The nanobody covered a patch of helix, strand and loop on a DUF2007 domain-containing protein from Schleiferiaceae, where hydrophobic side chains lay between an exposed stretch of backbone and several acidic residues.

Target sequence: MEVKDIENQWIHLASVGSHSEALVICSKLESAGIKTYIKDQHVSTLLGPGVSGFNIDIYVMLQDYEKALDIYYDEVR

Starting binder: EVQLVESGGGLVQAGESLRLSCAASGSISNINLMGWYRQPPGKQREGVAAINRADNTVYAESVKGRFAISKANAKNTVYLQMNSLRPEDTAVYYCKVNIGLDSYWGQGTQVTVSS

In silico complex, binder last:
């Protein structure tokens, strides 16, 4: 049983400001056959100049990264 | 119209280090993902490491703890620091970059690790 090592690892796709926005994006990705993973982050520990309110990270496998970017940009236009 | 130039390969002894570089030039808009792949003699090309725009990294299990990927955004350049090299790391190393929704490959640089 061989799985491409790096291609099946999770990589960050995007950060969004709400769980509901993340769910919409992940639903669209999953309907296109792309597995997703959502990670909640504590915004208060990472607040910096000009970066606030992003606390939901969306991950996809590396093999799906290019297709996932296409779907993501289409969704957030 | 995008060109990738790898450098830093060579012949080294087991346990030594090398640092690979890959500079992207040409009509470059936004680099979403940069990575390193390798093709060992007689084997298929395999992924080594990748880094995205947000500095998230992934590594092949066989290189974790020994290799480190990094980038210099101002130079559109990705690096691979390879420490504690082993003969099984012998391969042609290729960089890959994703610009927009397109991917580009370098010509490759030979890394040979002798025992």
């Amino acid at each position: 049983m061989e799985v491409k090592d790096i291609e099946n690892q999770w990589i960050h796709l995007a950060s969004v400001g709400s769980h509901s926005e993340a769910l919409v994006i992940c639903s669209k990705l999953e309907s296109a056959g792309i597995k997703t993973y959502i990670k909640d982050q504590h915004v208060s520990t990472l607040l910096g100049p000009g970066v606030s309110g992003f606390n939901i990270d969306i991950y996809v496998m590396l093999q799906d990264y290019e297709k996932a970017l296409d779907i993501y940009y289409d969704e957030v236009r | 119209e995008v060109q990738l130039v790898e450098s830093g390969g060579g012949l080294v002894q087991a346990g030594e280090s090398l640092r690979l570089s890959c500079a992207a030039s040409g009509s470059i808009s936004n680099i979403n993902l940069m990575g390193w792949y390798r093709q060992p003699p007689g084997k298929q090309r395999e992924g080594v490491a990748a880094i995205n725009r947000a500095d998230n990294t992934v590594y092949a299990e066989s290189v974790k703890g020994r290799f480190a990927i990094s980038k210099a955004n101002a130079k559109n350049t990705v690096y691979l620091q390879m420490n504690s090299l082993r003969p099984e790391d012998t391969a042609v190393y290729y960089c890959k970059v994703n610009i927009g929704l397109d991917s580009y490959w370098g010509q490759g640089t030979q890394v040979t690790v002798s025992s």

All structures and outcomes here were computed, and none was confirmed by experiment. Residues are numbered sequentially along each chain, not by an antibody scheme. Each variant was made from, and compared with, the best binder so far, called the reference.

## Variant 1: K96N

Lys96, in the binder's CDR3, had no steady contact with the target. The K96N variant brought no predicted gain or loss and was set aside. Asparagine found no lasting partner either, suggesting that the positive charge was dispensable.

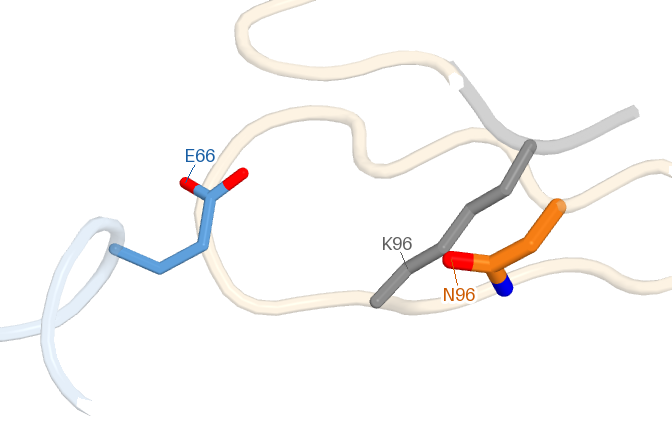
K96N near target Glu66, with the old side chain gray, the new one orange and target residues blue. Throughout, dashed lines are the polar contacts of just the one model drawn; some don't hold up in repeat predictions, and the text doesn't count them.

## Variant 2: N52L

In CDR2, Asn52 rested against target Ile11 and Tyr65 and hydrogen-bonded to the target's His12 backbone. With N52L, predicted binding came out weaker than for the reference. The binder could not be placed reliably, perhaps because leucine, though similar in size, cannot make that side-chain hydrogen bond.

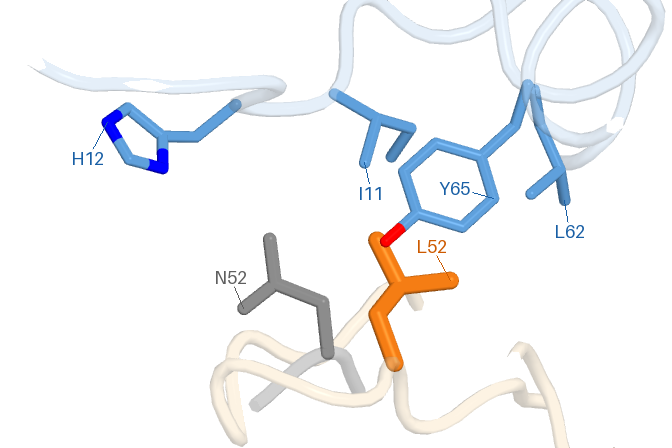
N52L beside target Ile11, His12 and Tyr65.

## Variant 3: V58S

Val58 of CDR2 lay against target Ile6, Gln9 and Ile11. In predicted binding, V58S made the binder inferior to the reference. No dependable pose emerged, and the small, polar serine probably covered the two isoleucines poorly.

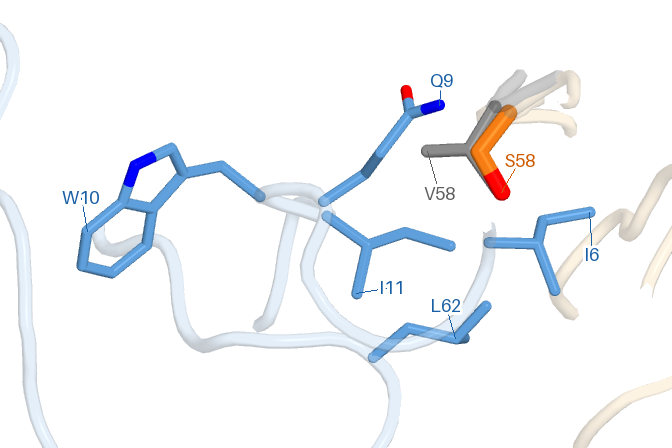
V58S among target Ile6, Gln9 and Ile11.

## Variant 4: Y59F

The binder's Tyr59, also in CDR2, hydrogen-bonded through its backbone to target Gln9. The Y59F variant was predicted to bind about equally and was not adopted. Phenylalanine kept the bond, which did not involve the tyrosine hydroxyl.

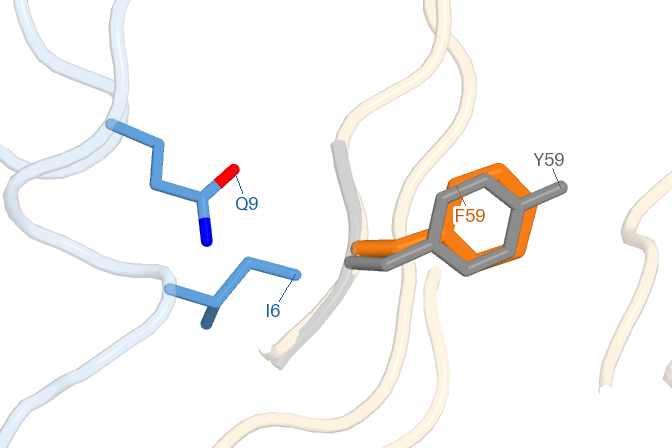
Y59F near target Ile6 and Gln9.

## Variant 5: A50W

Ala50 of CDR2 touched target Leu62. With A50W, modelled binding came out weaker. The arrangement of the complex became uncertain, plausibly because an indole ring needed far more room than a methyl group.

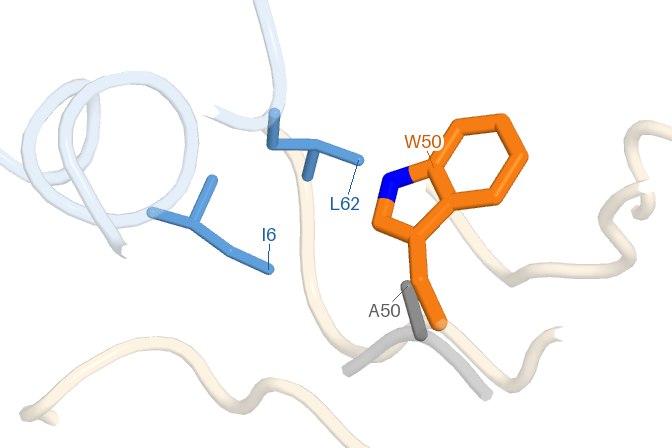
A50W facing target Ile6 and Leu62.

## Variant 6: L33E

In CDR1, Leu33 sat against target Leu62 and Tyr65. L33E made the binder far inferior in predicted binding. There was no reliable pose to inspect, but burying a carboxylate against these largely nonpolar side chains was probably costly.

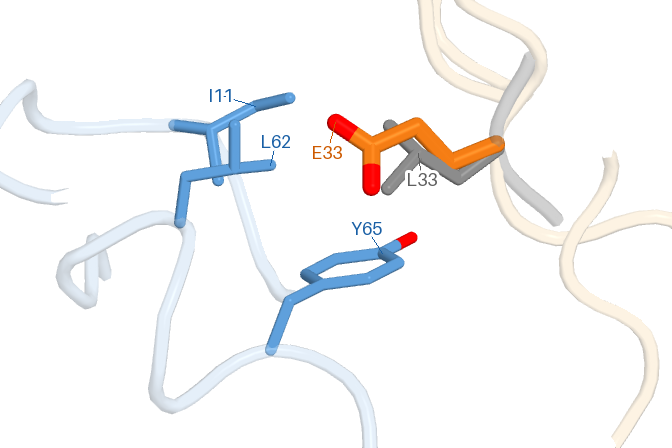
L33E laid onto the reference pose, beside target Ile11, Leu62 and Tyr65.

## Variant 7: V58F

This mutation put an aromatic ring where binder Val58 met target Ile6, Gln9 and Ile11. The V58F variant was dropped, as it was predicted to bind worse. Its placement was uncertain, but together with serine it suggested that the site needed a compact shape as well as hydrophobicity.

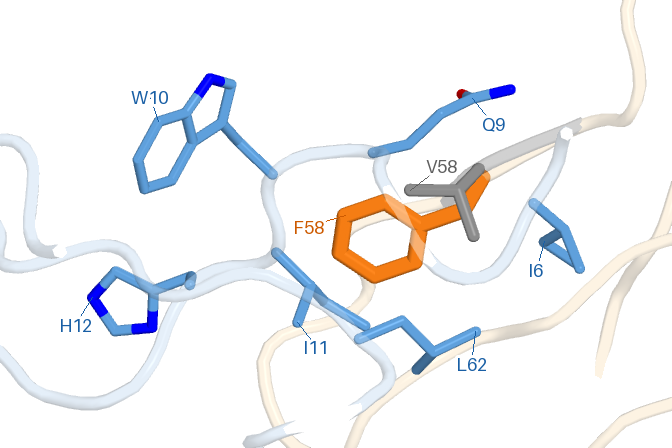
V58F laid onto the reference pose, near target Ile6, Gln9 and Ile11.

## Variant 8: K96A

Binder Lys96, which lacked a steady target partner, was trimmed to alanine. With K96A, computed binding came out far weaker. No trustworthy pose was found, and the contacts did not explain why asparagine was tolerated here and alanine was not.

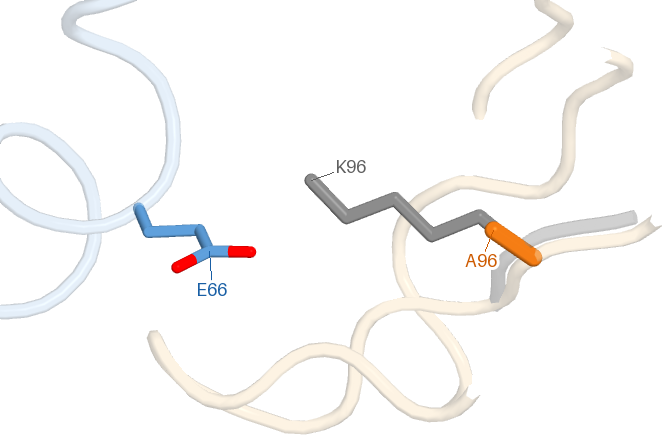
K96A laid onto the reference pose, near target Glu66.

## Variant 9: L33I

Binder Leu33, lying on target Leu62 and Tyr65, was exchanged for its isomer. L33I made the binder superior in predicted binding and gave a new reference. Isoleucine kept both contacts. Elsewhere, binder Asn32 gained a hydrogen bond to target Glu66, binder Leu101 touched that same glutamate, and framework Tyr37 met target Ile6. Branching closer to the backbone may have seated the neighbouring residues better while keeping the position nonpolar.

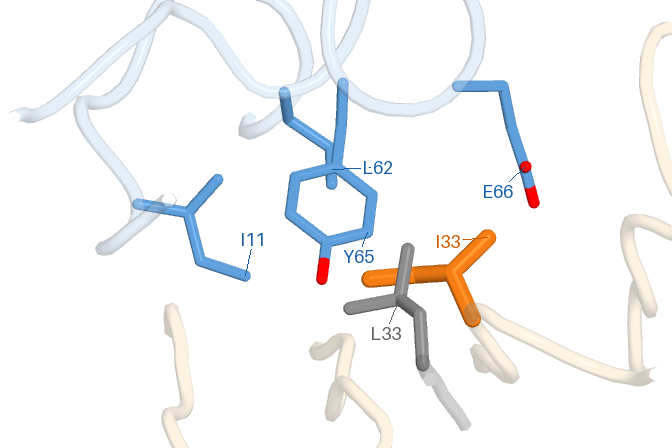
L33I with target Ile11, Leu62, Tyr65 and Glu66.

## Variant 10: N52L

With Ile33 in place, binder Asn52 still touched target Ile11 and Tyr65 and bonded to the His12 backbone. The N52L variant was again dropped for worse predicted binding. Its pose remained unresolved, so the CDR1 mutation apparently could not compensate for losing the amide.

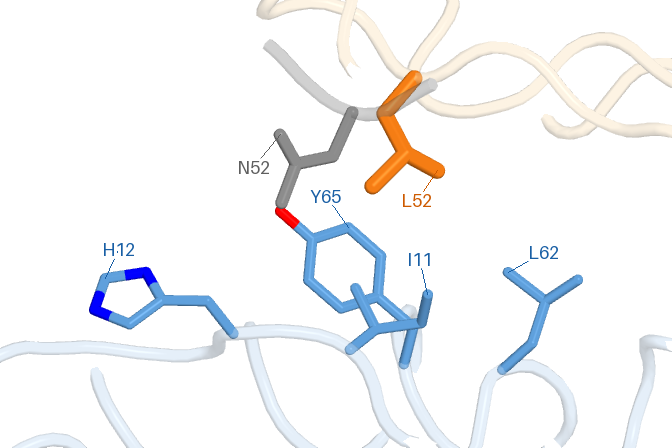
N52L in the Ile33 binder, beside target Ile11, His12 and Tyr65.

## Variant 11: V58Y

Tyrosine replaced binder Val58 at the patch around target Ile6, Gln9 and Ile11. With V58Y, predicted binding came out far weaker. No convincing pose emerged and, as with phenylalanine, the ring was probably too large for the site.

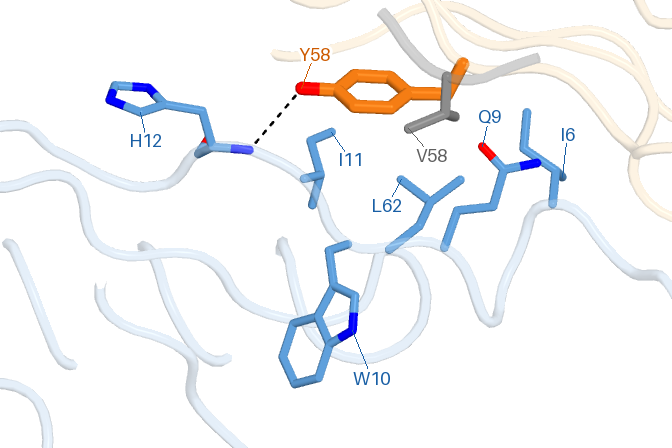
V58Y laid onto the reference pose, among target Ile6, Gln9 and Ile11.

## Variant 12: N56S

Asn56 of CDR2 leaned on target His12 and hydrogen-bonded to it. In modelled binding, N56S made the binder superior, and it was carried forward with L33I. Serine stayed against His12 but bonded to its backbone. The shorter side chain probably placed a hydroxyl at a good distance from the target strand.

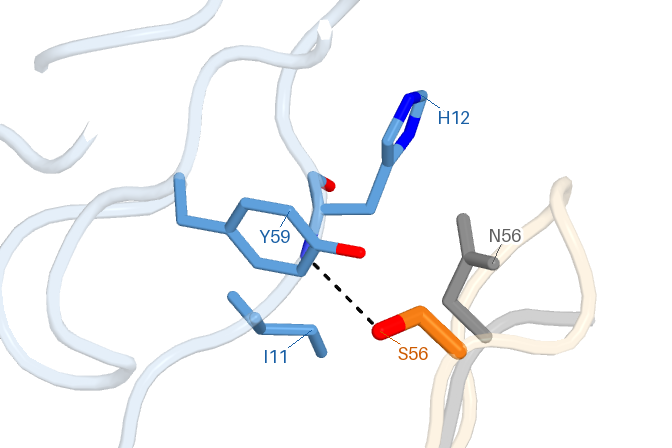
N56S with the target's Ile11, His12 and Tyr59.

## Variant 13: N98H

In CDR3, Asn98 touched target Glu66 and hydrogen-bonded to it. The N98H variant showed neither gain nor loss in predicted binding, so asparagine stayed. Histidine kept the contact without the bond, suggesting that the bond was not essential. Binder Tyr37 also left target Ile6, and binder Glu61 approached the like-charged target Asp5.

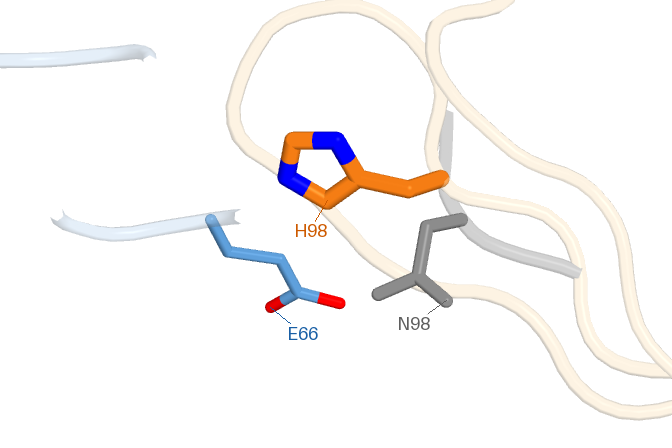
N98H next to target Glu66.

## Variant 14: A54L

Ala54 of CDR2 only grazed target His12. With A54L, computed binding came out stronger, and the mutation joined L33I and N56S in the reference. Leucine lay against the histidine, probably covering surface that a methyl group could scarcely reach.

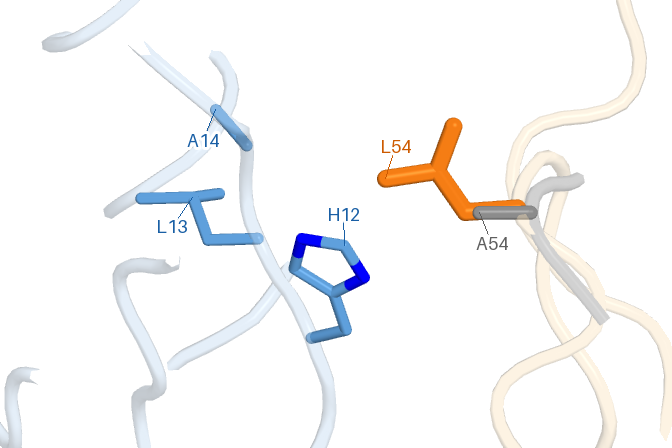
A54L alongside target His12, Leu13 and Ala14.

## Variant 15: S56L

Binder Ser56 touched target His12 and bonded to its backbone. S56L made the binder far inferior in predicted binding. The pose shifted, with leucine meeting target Ile11, Leu62 and Tyr65, while binder Asn32, Ile33 and Asn52 lost their respective contacts with target Leu69, Tyr65 and Ile11. New contacts around target Leu62 and Gln63 apparently could not replace the original fit and its polar anchor.

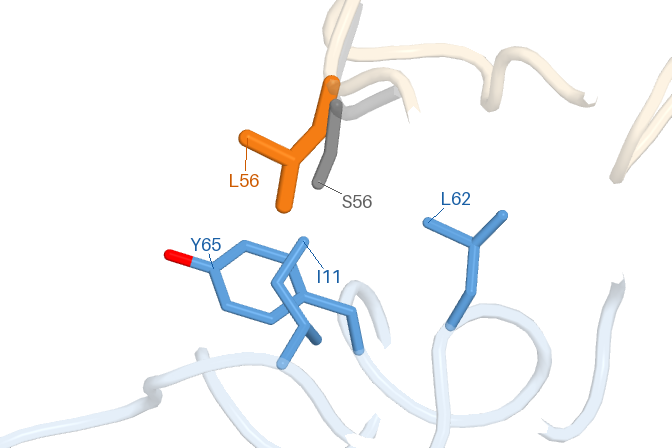
S56L with target Ile11, Leu62 and Tyr65, the old binder laid onto the new pose.

## Variant 16: N32F

Asn32 of CDR1 touched target Leu69 and hydrogen-bonded to target Glu66, while its backbone bonded to target Tyr65. The N32F variant was predicted to bind about as well and was not kept. Phenylalanine lost the Glu66 bond, retained the other contacts and reached target Tyr73. Binder Lys96 formed a salt bridge with Glu66, while binder Tyr37 left target Ile6. Gains and losses may have cancelled.

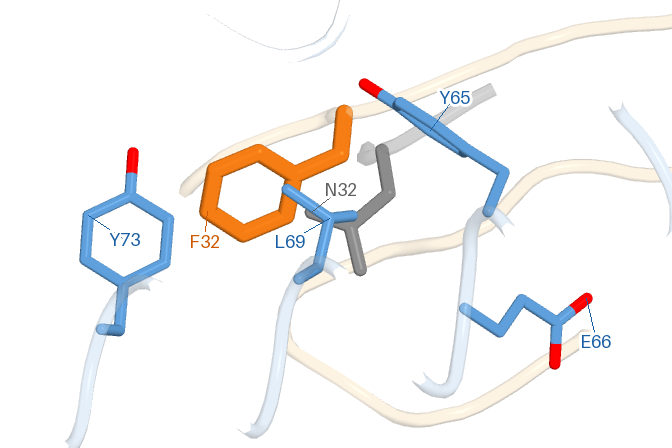
N32F beside target Tyr65, Glu66, Leu69 and Tyr73.

## Variant 17: S56I

Isoleucine replaced binder Ser56, the partner of target His12 and its backbone. With S56I, modelled binding came out far weaker. Like leucine, it settled on target Ile11, Leu62 and Tyr65 in a shifted pose. Binder Lys96 gained a salt bridge to target Glu7, but binder Ile33 and Asn52 left target Tyr65, and binder Asn32 left target Leu69. Both mutations suggested that hydrophobic bulk here pulled the binder out of position.

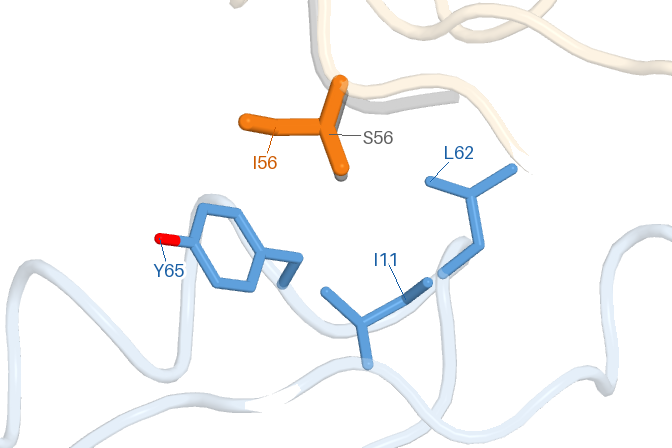
S56I with target Ile11, Leu62 and Tyr65, the old binder laid onto the new pose.

## Variant 18: N32L

Leucine replaced binder Asn32, which engaged target Tyr65, Glu66 and Leu69. In predicted binding, N32L made the binder inferior. Leucine only brushed those residues, although binder Ile33 picked up a contact with target Leu62. Unlike phenylalanine, it seemingly offered too little packing to offset the lost hydrogen bonding.

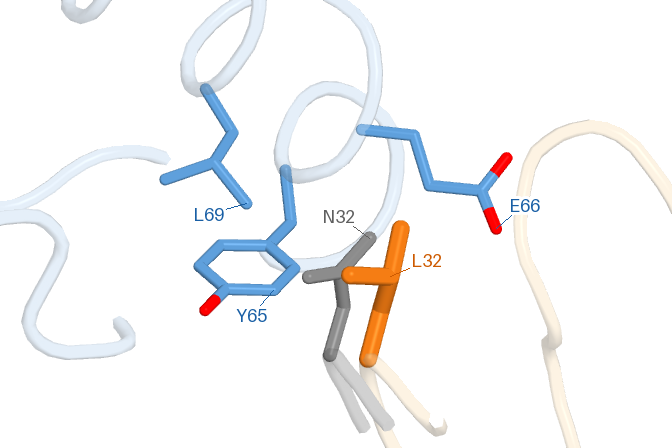
N32L near target Tyr65, Glu66 and Leu69.

## Variant 19: N52H

Histidine replaced binder Asn52 against target Ile11, Tyr65 and the His12 backbone. The N52H variant was dropped, with far worse predicted binding. Histidine kept those interactions and added packing on His12, but the surroundings changed. Despite some new contacts elsewhere, binder Arg53 lost its hydrogen bond to target Tyr73, and binder Asn32 and Asn98 lost their packing against target Leu69 and Glu66, respectively. The larger ring may have disturbed the fit along the target helix.

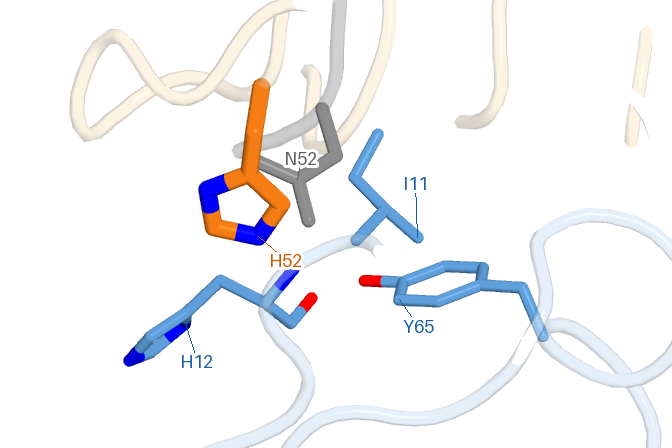
N52H among target Ile11, His12 and Tyr65.

## The resulting design

The best design carried L33I, A54L and N56S. It was predicted to bind far better than the starting nanobody, with moderate confidence in the modelled interface.

Final binder: EVQLVESGGGLVQAGESLRLSCAASGSISNINIMGWYRQPPGKQREGVAAINRLDSTVYAESVKGRFAISKANAKNTVYLQMNSLRPEDTAVYYCKVNIGLDSYWGQGTQVTVSS

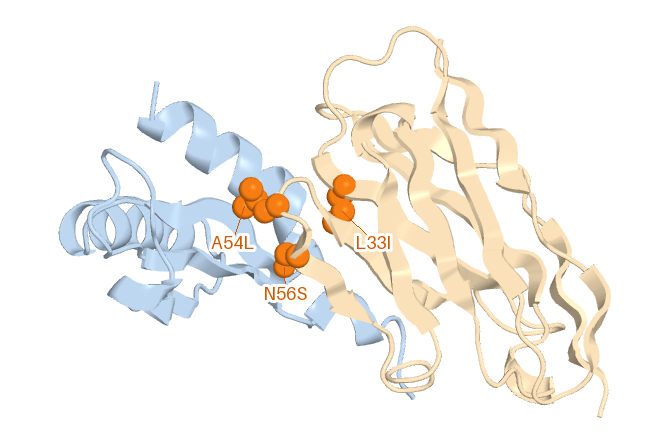
The final complex, with the target pale blue, the binder pale orange and the side chains from L33I, A54L and N56S as orange spheres.

## What the predictions favored

Along the target strand, the predictions favored small polar side chains, binder Asn52 and Ser56, bonding to the backbone of target His12, with binder Leu54 lying against that histidine. Compact, branched hydrophobic residues suited the adjoining surface: binder Ile33 on target Tyr65, and binder Val58 on target Ile6 and Gln9. Binder Asn32 and Asn98 bonded to target Glu66, though they tolerated phenylalanine and histidine, respectively. Binder Tyr37 and Arg53 added hydrogen bonds to target Glu7 and Tyr73 but were never varied.

On the binder, the predictions argued against glutamate at 33, tryptophan at 50, leucine or histidine at 52, bulky aliphatic residues at 56, and serine or aromatic rings at 58. They also disfavored leucine at 32 and, for no evident reason, alanine at 96. Added hydrophobic bulk was favored only at 54, where it turned a glancing touch into a contact without replacing a hydrogen-bonding side chain.